A glycine lies near the start of one of the target's helices, where the lack of a side chain leaves the backbone open to an approaching protein. It belongs to a DUF4357 domain-containing protein from Neobacillus, here the target of a 70-residue minibinder.

Target sequence: MDNIFYAVSLNGVSGSGYPKHNGFLVVKGSKFSQEITLSISNGIAELRKKLIESNILVKEENYLVLTQDYLFTSASTASSLLFGRSSNGLKEWKLSNGKTLKEVLGKN

Starting binder sequence: MSLLEKFKKLYEKAKKGELTKEDLEEYRILVQEVEMNPDDSEEMKEIRDLIDRIAAAILDARMKAAAANN

Computed backbone of the complex, before any changes:
């Protein structure tokens, strides 16, 4: 059974990852949004800036591409950076069968 | 100490690059508690912002430490 979670959007953002060490690891090659909404939180904006400055995220033509597996502090941080908007990672990250991270982490 | 006050103290340490291994473990545990609580109060919004600011500060401290060694 695969234990990789996916998050995708219609504009071609795509990421894969899994929970690790009470955070959320996103796999190298994941495509993050280059655009952010006006309402994005200051914390997410600052983290995005630092990830770009450190070359962990690198600008490509249409996306920011993750250059190494990276452990985010939470699933929601990871999905918010991925989509460039506030998001709930427990709902956004899904197994290939459609089961959400919330369903997997909640009661078995 | 309230959850907000705990994150504020962690943030002050993070900005100085002074988080210990024990501080990082506490941070991860507290973040998990926040992730599992869907409360949308103003306090929780501030806490979620602090979580991400702390993450940025940790990365910034690592970058500054690497630059100092060069």
């Amino acid at each position: 059974m695969d234990n990789i979670f996916y998050a995708v959007s219609l504009n071609g953002v795509s990421g894969s990852g899994y929970p690790k060490h009470n955070g959320f690891l996103v796999v190298k090659g994941s495509k993050f949004s280059q655009e952010i909404t006006l309402s994005i939180s200051n914390g997410i904006a600052e983290l995005r800036k630092k990830l770009i400055e450190s070359n962990i995220l690198v600008k490509e033509e249409n996306y920011l591409v993750l250059t190494q597996d990276y452990l985010f502090t939470s699933a929601s941080t990871a999905s918010s950076l991925l989509f460039g908007r506030s998001s709930n990672g427990l709902k956004e990250w899904k197994l290939s069968n459609g089961k959400t991270l919330k369903e997997v982490l909640g009661k078995n | 100490m309230s959850l907000l006050e705990k994150f504020k103290k962690l943030y002050e340490k993070a900005k100085k690059g002074e988080l210990t291994k024990e501080d990082l473990e506490e941070y991860r545990i507290l973040v998990q508690e926040v992730e599992m609580n869907p409360d949308d109060s103003e306090e929780m919004k501030e806490i979620r912002d602090l979580i991400d600011r702390i993450a940025a500060a940790i990365l910034d401290a690592r970058m500054k430490a690497a630059a100092a060694n060069n």

The binder began with its third helix lying along the target stretch from that glycine, G43, to S54, while its second helix met target T73, S76 and L90. Nothing was measured in the laboratory: all structures were modelled, and each effect was judged from the computed interface. Each variant was built on the running best and compared with it.

The first mutation, R53->K, altered a third-helix residue that only grazed target N42 and G43. The variant was about as good a predicted binder as the starting design, which remained the running best. Lysine brushed the same residues and also E46, so exchanging one long, positive side chain for another appeared to matter little at this peripheral position.

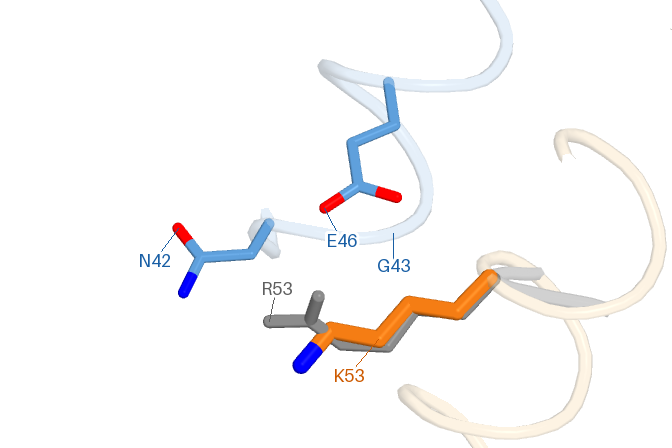
R53->K beside target N42, G43 and E46, with the old side chain in gray, the new one in orange and target residues in blue. Dashes in these pictures mark polar contacts in a single prediction; the text follows the consensus of the predictions, so the two can differ.

One turn earlier in that helix, D49->H replaced an aspartate that hydrogen-bonded to the backbone of target G43. This gave a far poorer predicted binder, which could not be placed reliably on the target. Backbone NH groups at the start of a helix welcome a negatively charged acceptor, a role that the bulkier, mostly neutral histidine probably could not fill.

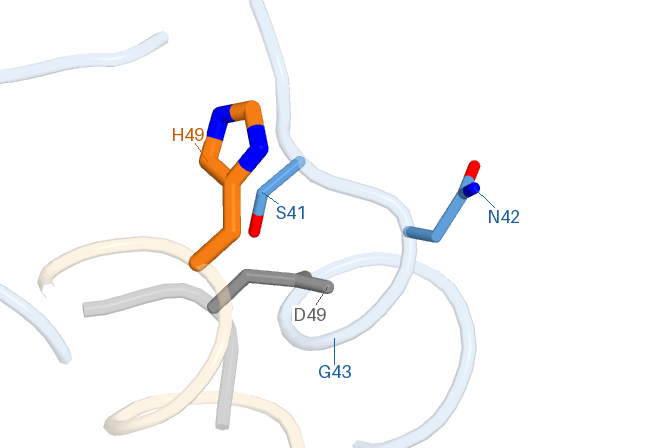
D49->H near target S41, N42 and G43.

The double mutation R28->F/D52->P involved both helices. Binder R28 had made glancing contact with target H21 and N22, while D52 had rested against G43 and I44 and hydrogen-bonded to T77. A better predicted binder resulted, and it became the running best. F28 lay against target N22 and T73, and P52 exchanged the T77 bond for contact with L47 while retaining G43 and I44. Both replacements plausibly improved nonpolar packing, although their contributions could not be separated.

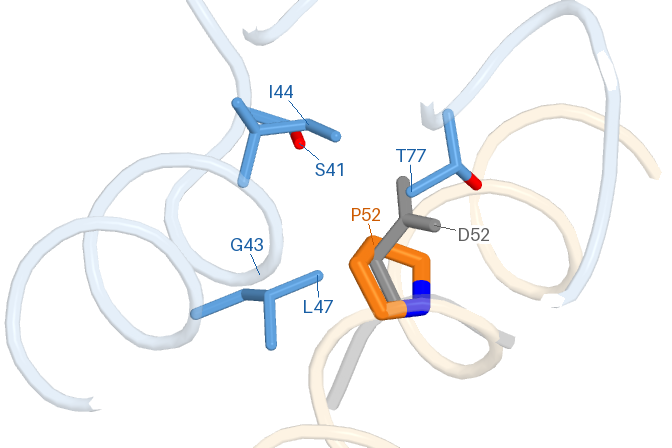
D52->P among target S41, G43, I44, L47 and T77.

E35->D shortened a second-helix glutamate that hydrogen-bonded to the backbone of target A75 and S76 and to the S76 side chain, and also leaned on L90. The variant was a poorer predicted binder. Aspartate kept only the bond to the S76 side chain, and binder V31 lost its packing against target T73. Since the charge was unchanged, insufficient reach was the likely cause.

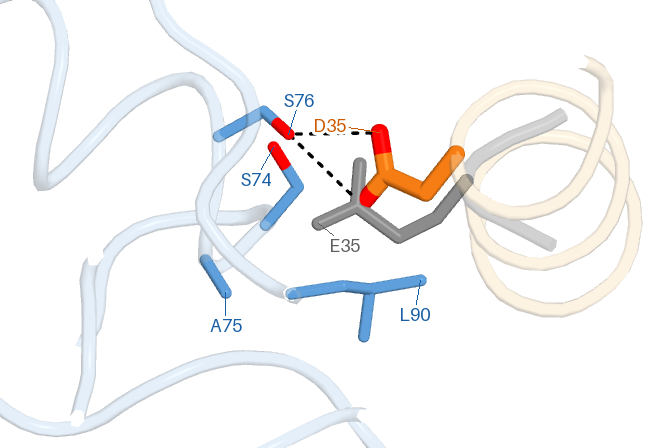
E35->D beside target S74, A75, S76 and L90.

In the running best, binder D49 lay against target S41, hydrogen-bonding to it and to the backbone of N42 and G43. D49->S put a small hydroxyl side chain in its place. The outcome was a far poorer predicted binder with no dependable bound arrangement. Serine can accept hydrogen bonds, but it was presumably too short, and without the charge needed, to substitute for the carboxylate.

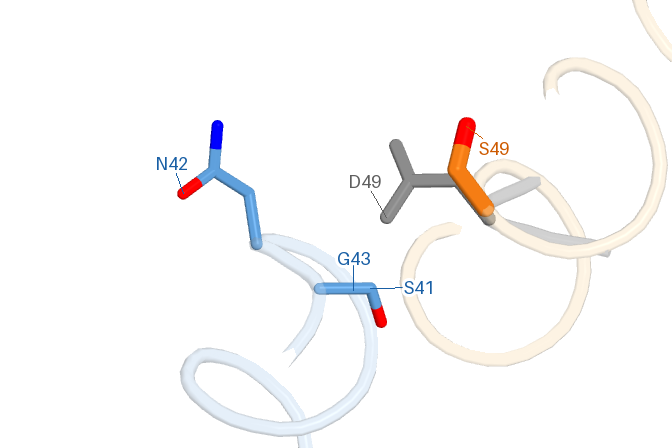
D49->S laid onto the earlier design's pose, near target S41, N42 and G43.

Q32->E introduced a negative charge in the second helix, where the glutamine had only skimmed target K20 and H21. It produced a far poorer predicted binder, and the model found no convincing way to dock it. Such light contacts did not explain so large an effect, particularly as a nearby lysine might have been expected to suit an acid.

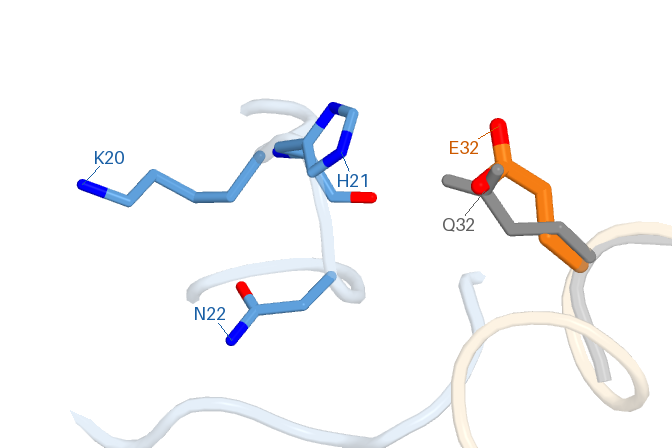
Q32->E laid onto the earlier design's pose, near target K20, H21 and N22.

The adjacent binder residue, a valine resting on target T73, was enlarged by V31->I. This variant proved a poorer predicted binder. Isoleucine reached S74 as well as T73, and binder F28 gained contact with target G23, so the extra contacts brought no benefit. The added bulk may have hindered the seating of the second helix against this target loop.

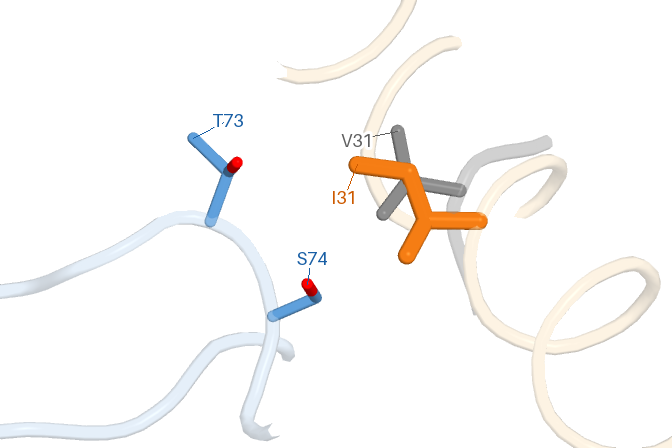
V31->I beside target T73 and S74.

P38->E changed a proline in the loop between the second and third helices, which had no consistent contact with the target. The variant was a better predicted binder and was adopted as the running best. E38 formed a salt bridge with target K102, and binder Y27 gained a hydrogen bond to T73. The new charge pair was the most direct explanation, though removing the proline may also have relaxed the loop.

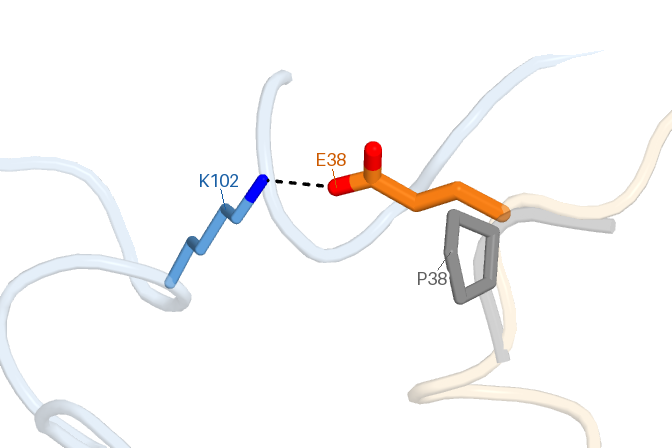
P38->E with target K102.

D49->N substituted an amide for the carboxylate that hydrogen-bonded to target S41 and the backbone of N42 and G43. A poorer predicted binder emerged. Asparagine made only faint contact with S41 and G43, and the hydrogen bonds were gone. Because the two side chains are nearly the same size, this suggested that the site needed aspartate's charge and acceptor oxygens as well as its shape.

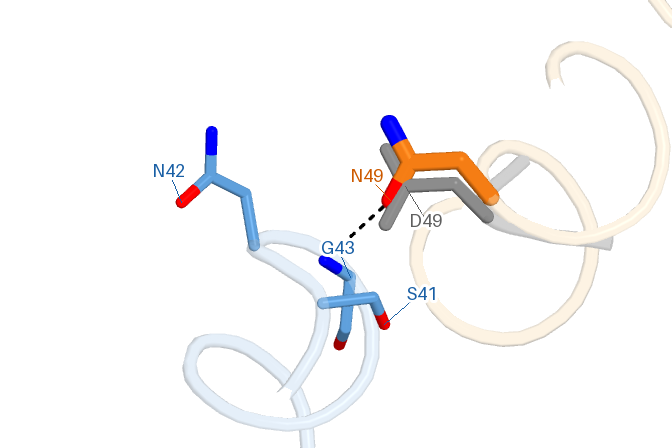
D49->N near target S41, N42 and G43.

V34->A/E35->D trimmed neighbouring residues of the second helix. V34 had no lasting target contact, whereas E35 held the A75 and S76 backbone and the S76 side chain, and packed against S76 and L90. Together the mutations made a poorer predicted binder. A34 remained away from the target, and D35 retained only the bond to the S76 side chain. Binder Q32 gained a bond to the target H21 backbone and D49 settled against S41, but these apparently did not compensate.

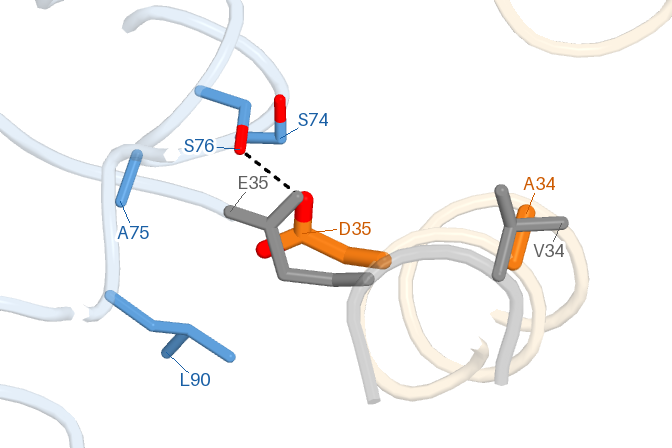
V34->A/E35->D, shown with target S74, A75, S76 and L90.

E35->D was then made alone on the running best, shortening the same glutamate at target A75, S76 and L90. It again yielded a poorer predicted binder. This time aspartate bonded to the A75 backbone and the S76 side chain, but missed the S76 backbone and L90. New packing of binder V31 on target S74 and of R53 on N42 did not make up the difference, which again pointed to side-chain length.

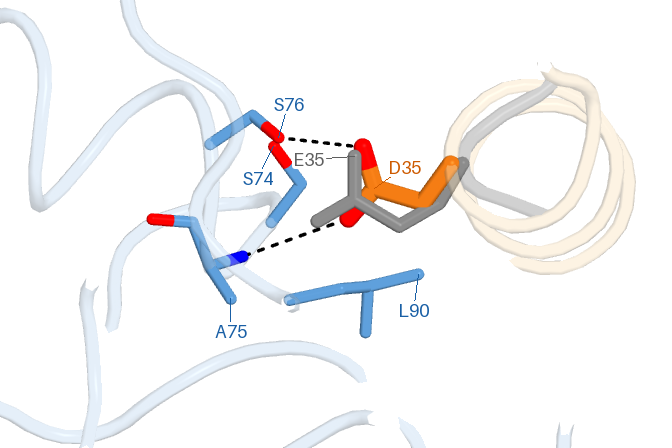
E35->D near target S74, A75, S76 and L90.

Further along the third helix, L59->A cut back a leucine nestled against target K50, L51 and I56. The result was a far poorer predicted binder. Alanine scarcely reached L47 and Y70, and although binder M63 gained contact with target K50, D49 lost its bond to G43 and A55 its packing on L47. The leucine therefore seemed to fill a hydrophobic patch and help position the whole helix.

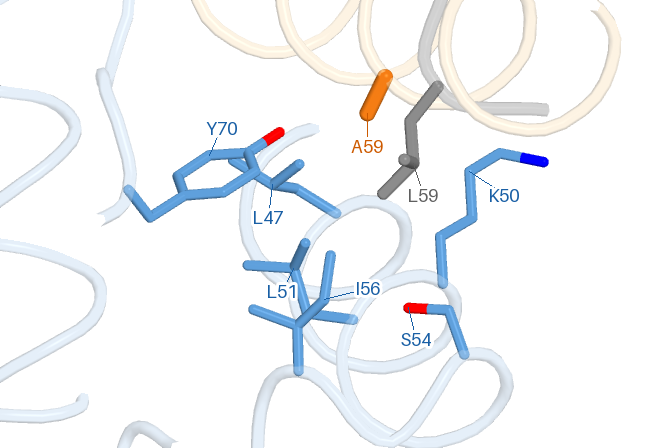
L59->A among target L47, K50, L51, S54, I56 and Y70.

E35->D/I51->V paired the shortening of the glutamate at target A75, S76 and L90 with that of a third-helix isoleucine in light contact with T73 and T77. The combination was a poorer predicted binder. D35 kept L90 and the S76 side-chain bond, and its own backbone bonded to target N88, while V51 brushed S74 and T77. Binder V31 gained contact with target S74, and L59 lost I56. The valine's effect was not isolated, but as in every D35 variant, the bond to the S76 backbone was missing.

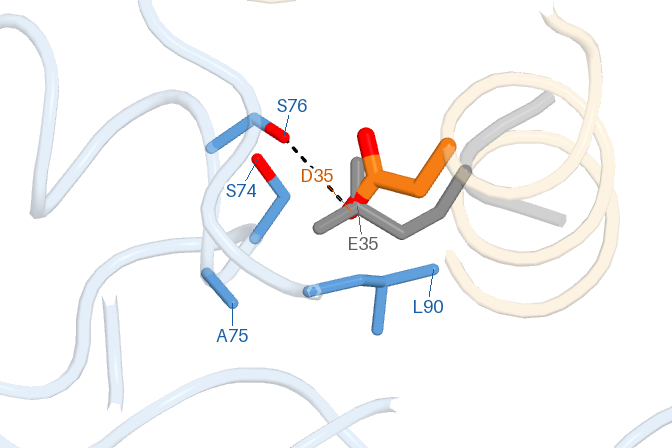
E35->D beside target S74, A75, S76 and L90.

P52->K/A56->M placed long side chains where binder P52 had fitted against target G43, I44 and L47, and A56 against E46 and L47. This was a far poorer predicted binder, lacking any well-defined position on the target. The helices probably approached too closely here to accommodate the extra bulk, although either mutation could have been responsible.

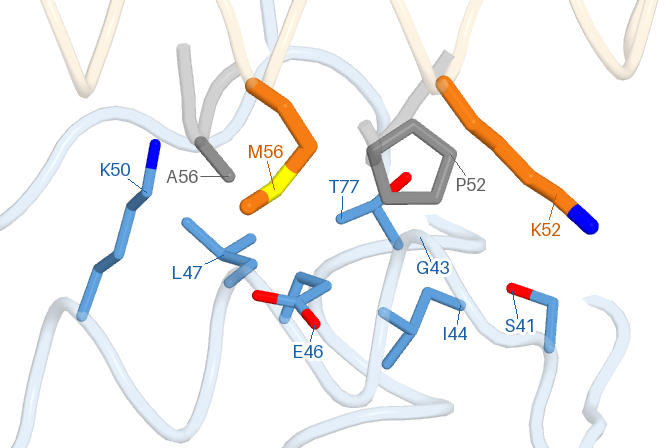
P52->K/A56->M, shown with target G43, I44, E46, L47 and K50.

D49->G/L59->E changed both the aspartate bonded to target S41, N42 and G43 and the leucine lying against K50, L51 and I56. These mutations gave a far poorer predicted binder. G49 made no stable contact, though binder R53 now packed against target G43. E59 still lay along K50 and L51 and hydrogen-bonded to Y70, but no longer met I56. Losing the polar anchor and putting a charge on a hydrophobic patch could each have contributed.

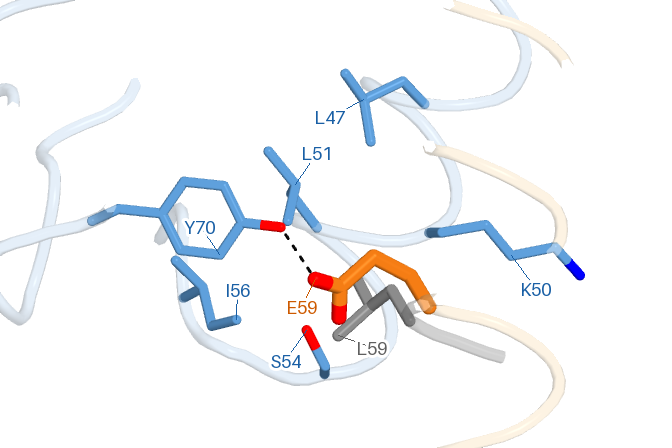
L59->E among target L47, K50, L51, S54, I56 and Y70.

E35->R reversed the charge of the binder residue that hydrogen-bonded to target A75 and S76 and touched L90. The variant was a far poorer predicted binder, and its placement was uncertain. Arginine is larger and donates hydrogen bonds, so it was probably mismatched with backbone NH groups that call for an acceptor.

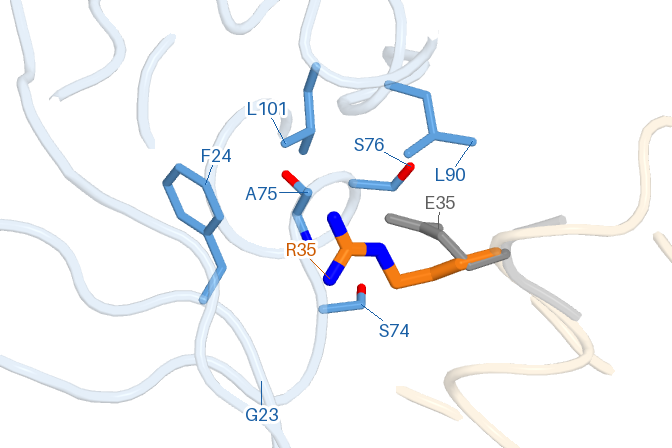
E35->R laid onto the earlier design's pose, near target S74, A75, S76 and L90.

With L59->S, a small polar residue replaced the leucine covering target K50, L51 and I56. A far poorer predicted binder followed, for which no trustworthy complex was obtained. Like the alanine result, this implied that the patch required a substantial nonpolar side chain.

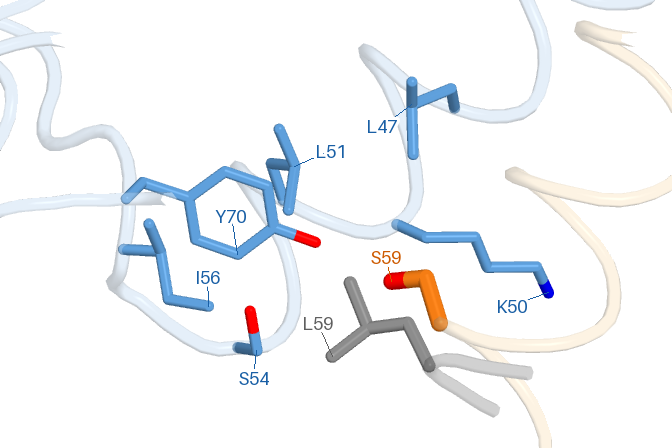
L59->S laid out with target L47, K50, L51, S54, I56 and Y70.

D49->S was revisited on the running best, which now carried E38, again removing the carboxylate bonded to target S41, N42 and G43. Once more the variant was a far poorer predicted binder. Serine held no persistent contact, and binder L59 lost target I56 while M63 gained K50. A change this far along the helix suggested that the aspartate helped fix its alignment.

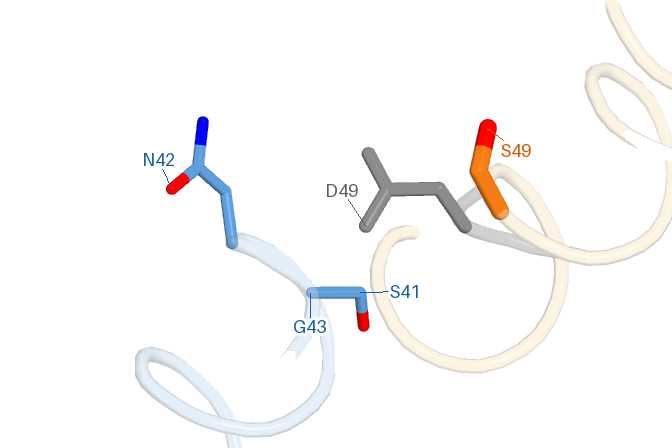
D49->S near target S41, N42 and G43.

V31->G removed a second-helix side chain that, in the running best, only lightly touched target T73 and S74. The variant was a better predicted binder and became the running best. Glycine made no regular contact itself, but binder M36 now packed against target L105 and I51 against T73. Taken with the isoleucine result, this suggested that less bulk here let the surrounding residues settle closer, despite glycine's usual cost to a helix.

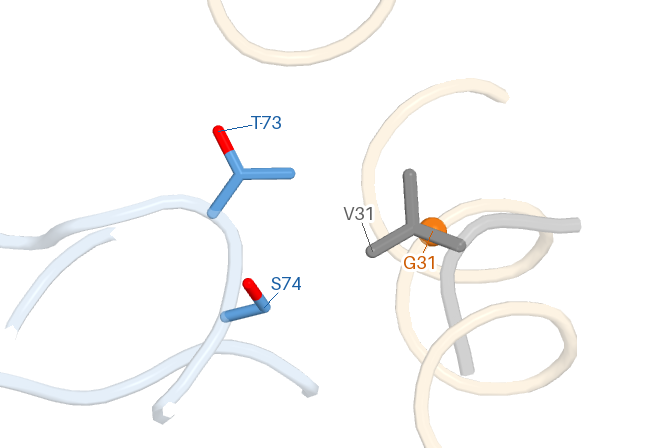
V31->G beside target T73 and S74.

The best design overall thus carried R28->F/V31->G/P38->E/D52->P. It was a far better predicted binder than the starting design, and its interface was modelled with confidence.

Final binder sequence: MSLLEKFKKLYEKAKKGELTKEDLEEYFILGQEVEMNEDDSEEMKEIRDLIPRIAAAILDARMKAAAANN

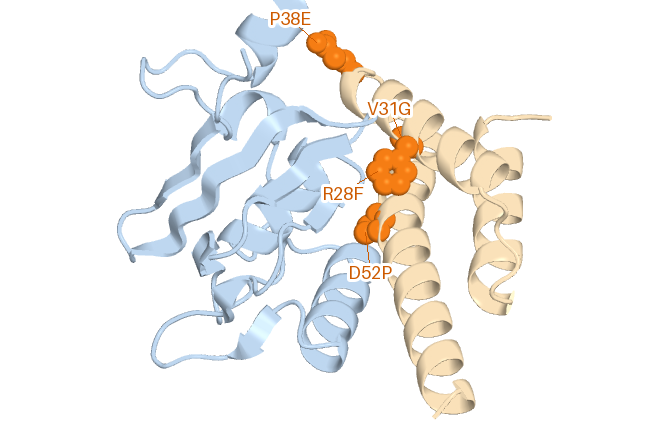
The final complex, with the target in pale blue, the binder in pale orange and the side chains that differ from the start as orange spheres.

For this target, the predictions favored a binder anchored by acidic side chains of the proper length and by a leucine. Binder position 49 called for aspartate, bonding to target S41 and the G43 backbone, and position 35 for glutamate, long enough to reach both the backbone and side chain of S76. Leucine was preferred at position 59, against target K50, L51 and I56. Between positions 49 and 59, the compact P52, A55 and A56 lay close to the target helix around G43 and L47.

The predictions also favored a glutamate at binder position 38, facing target K102, and glycine at position 31. Near target T73, the best design placed the aromatic Y27 and F28, although F28 was only ever introduced together with P52. Binder M36 on target L90 and L105, D60 paired with K50, and M63 on E53 and S54 completed the interface but were never varied, and position 53 accepted lysine as readily as arginine. The changes to avoid, on this computed evidence, were neutral residues at 49, a shorter or positive side chain at 35, small or polar residues at 59, added bulk at 31 or at 52 and 56 together, and glutamate at 32.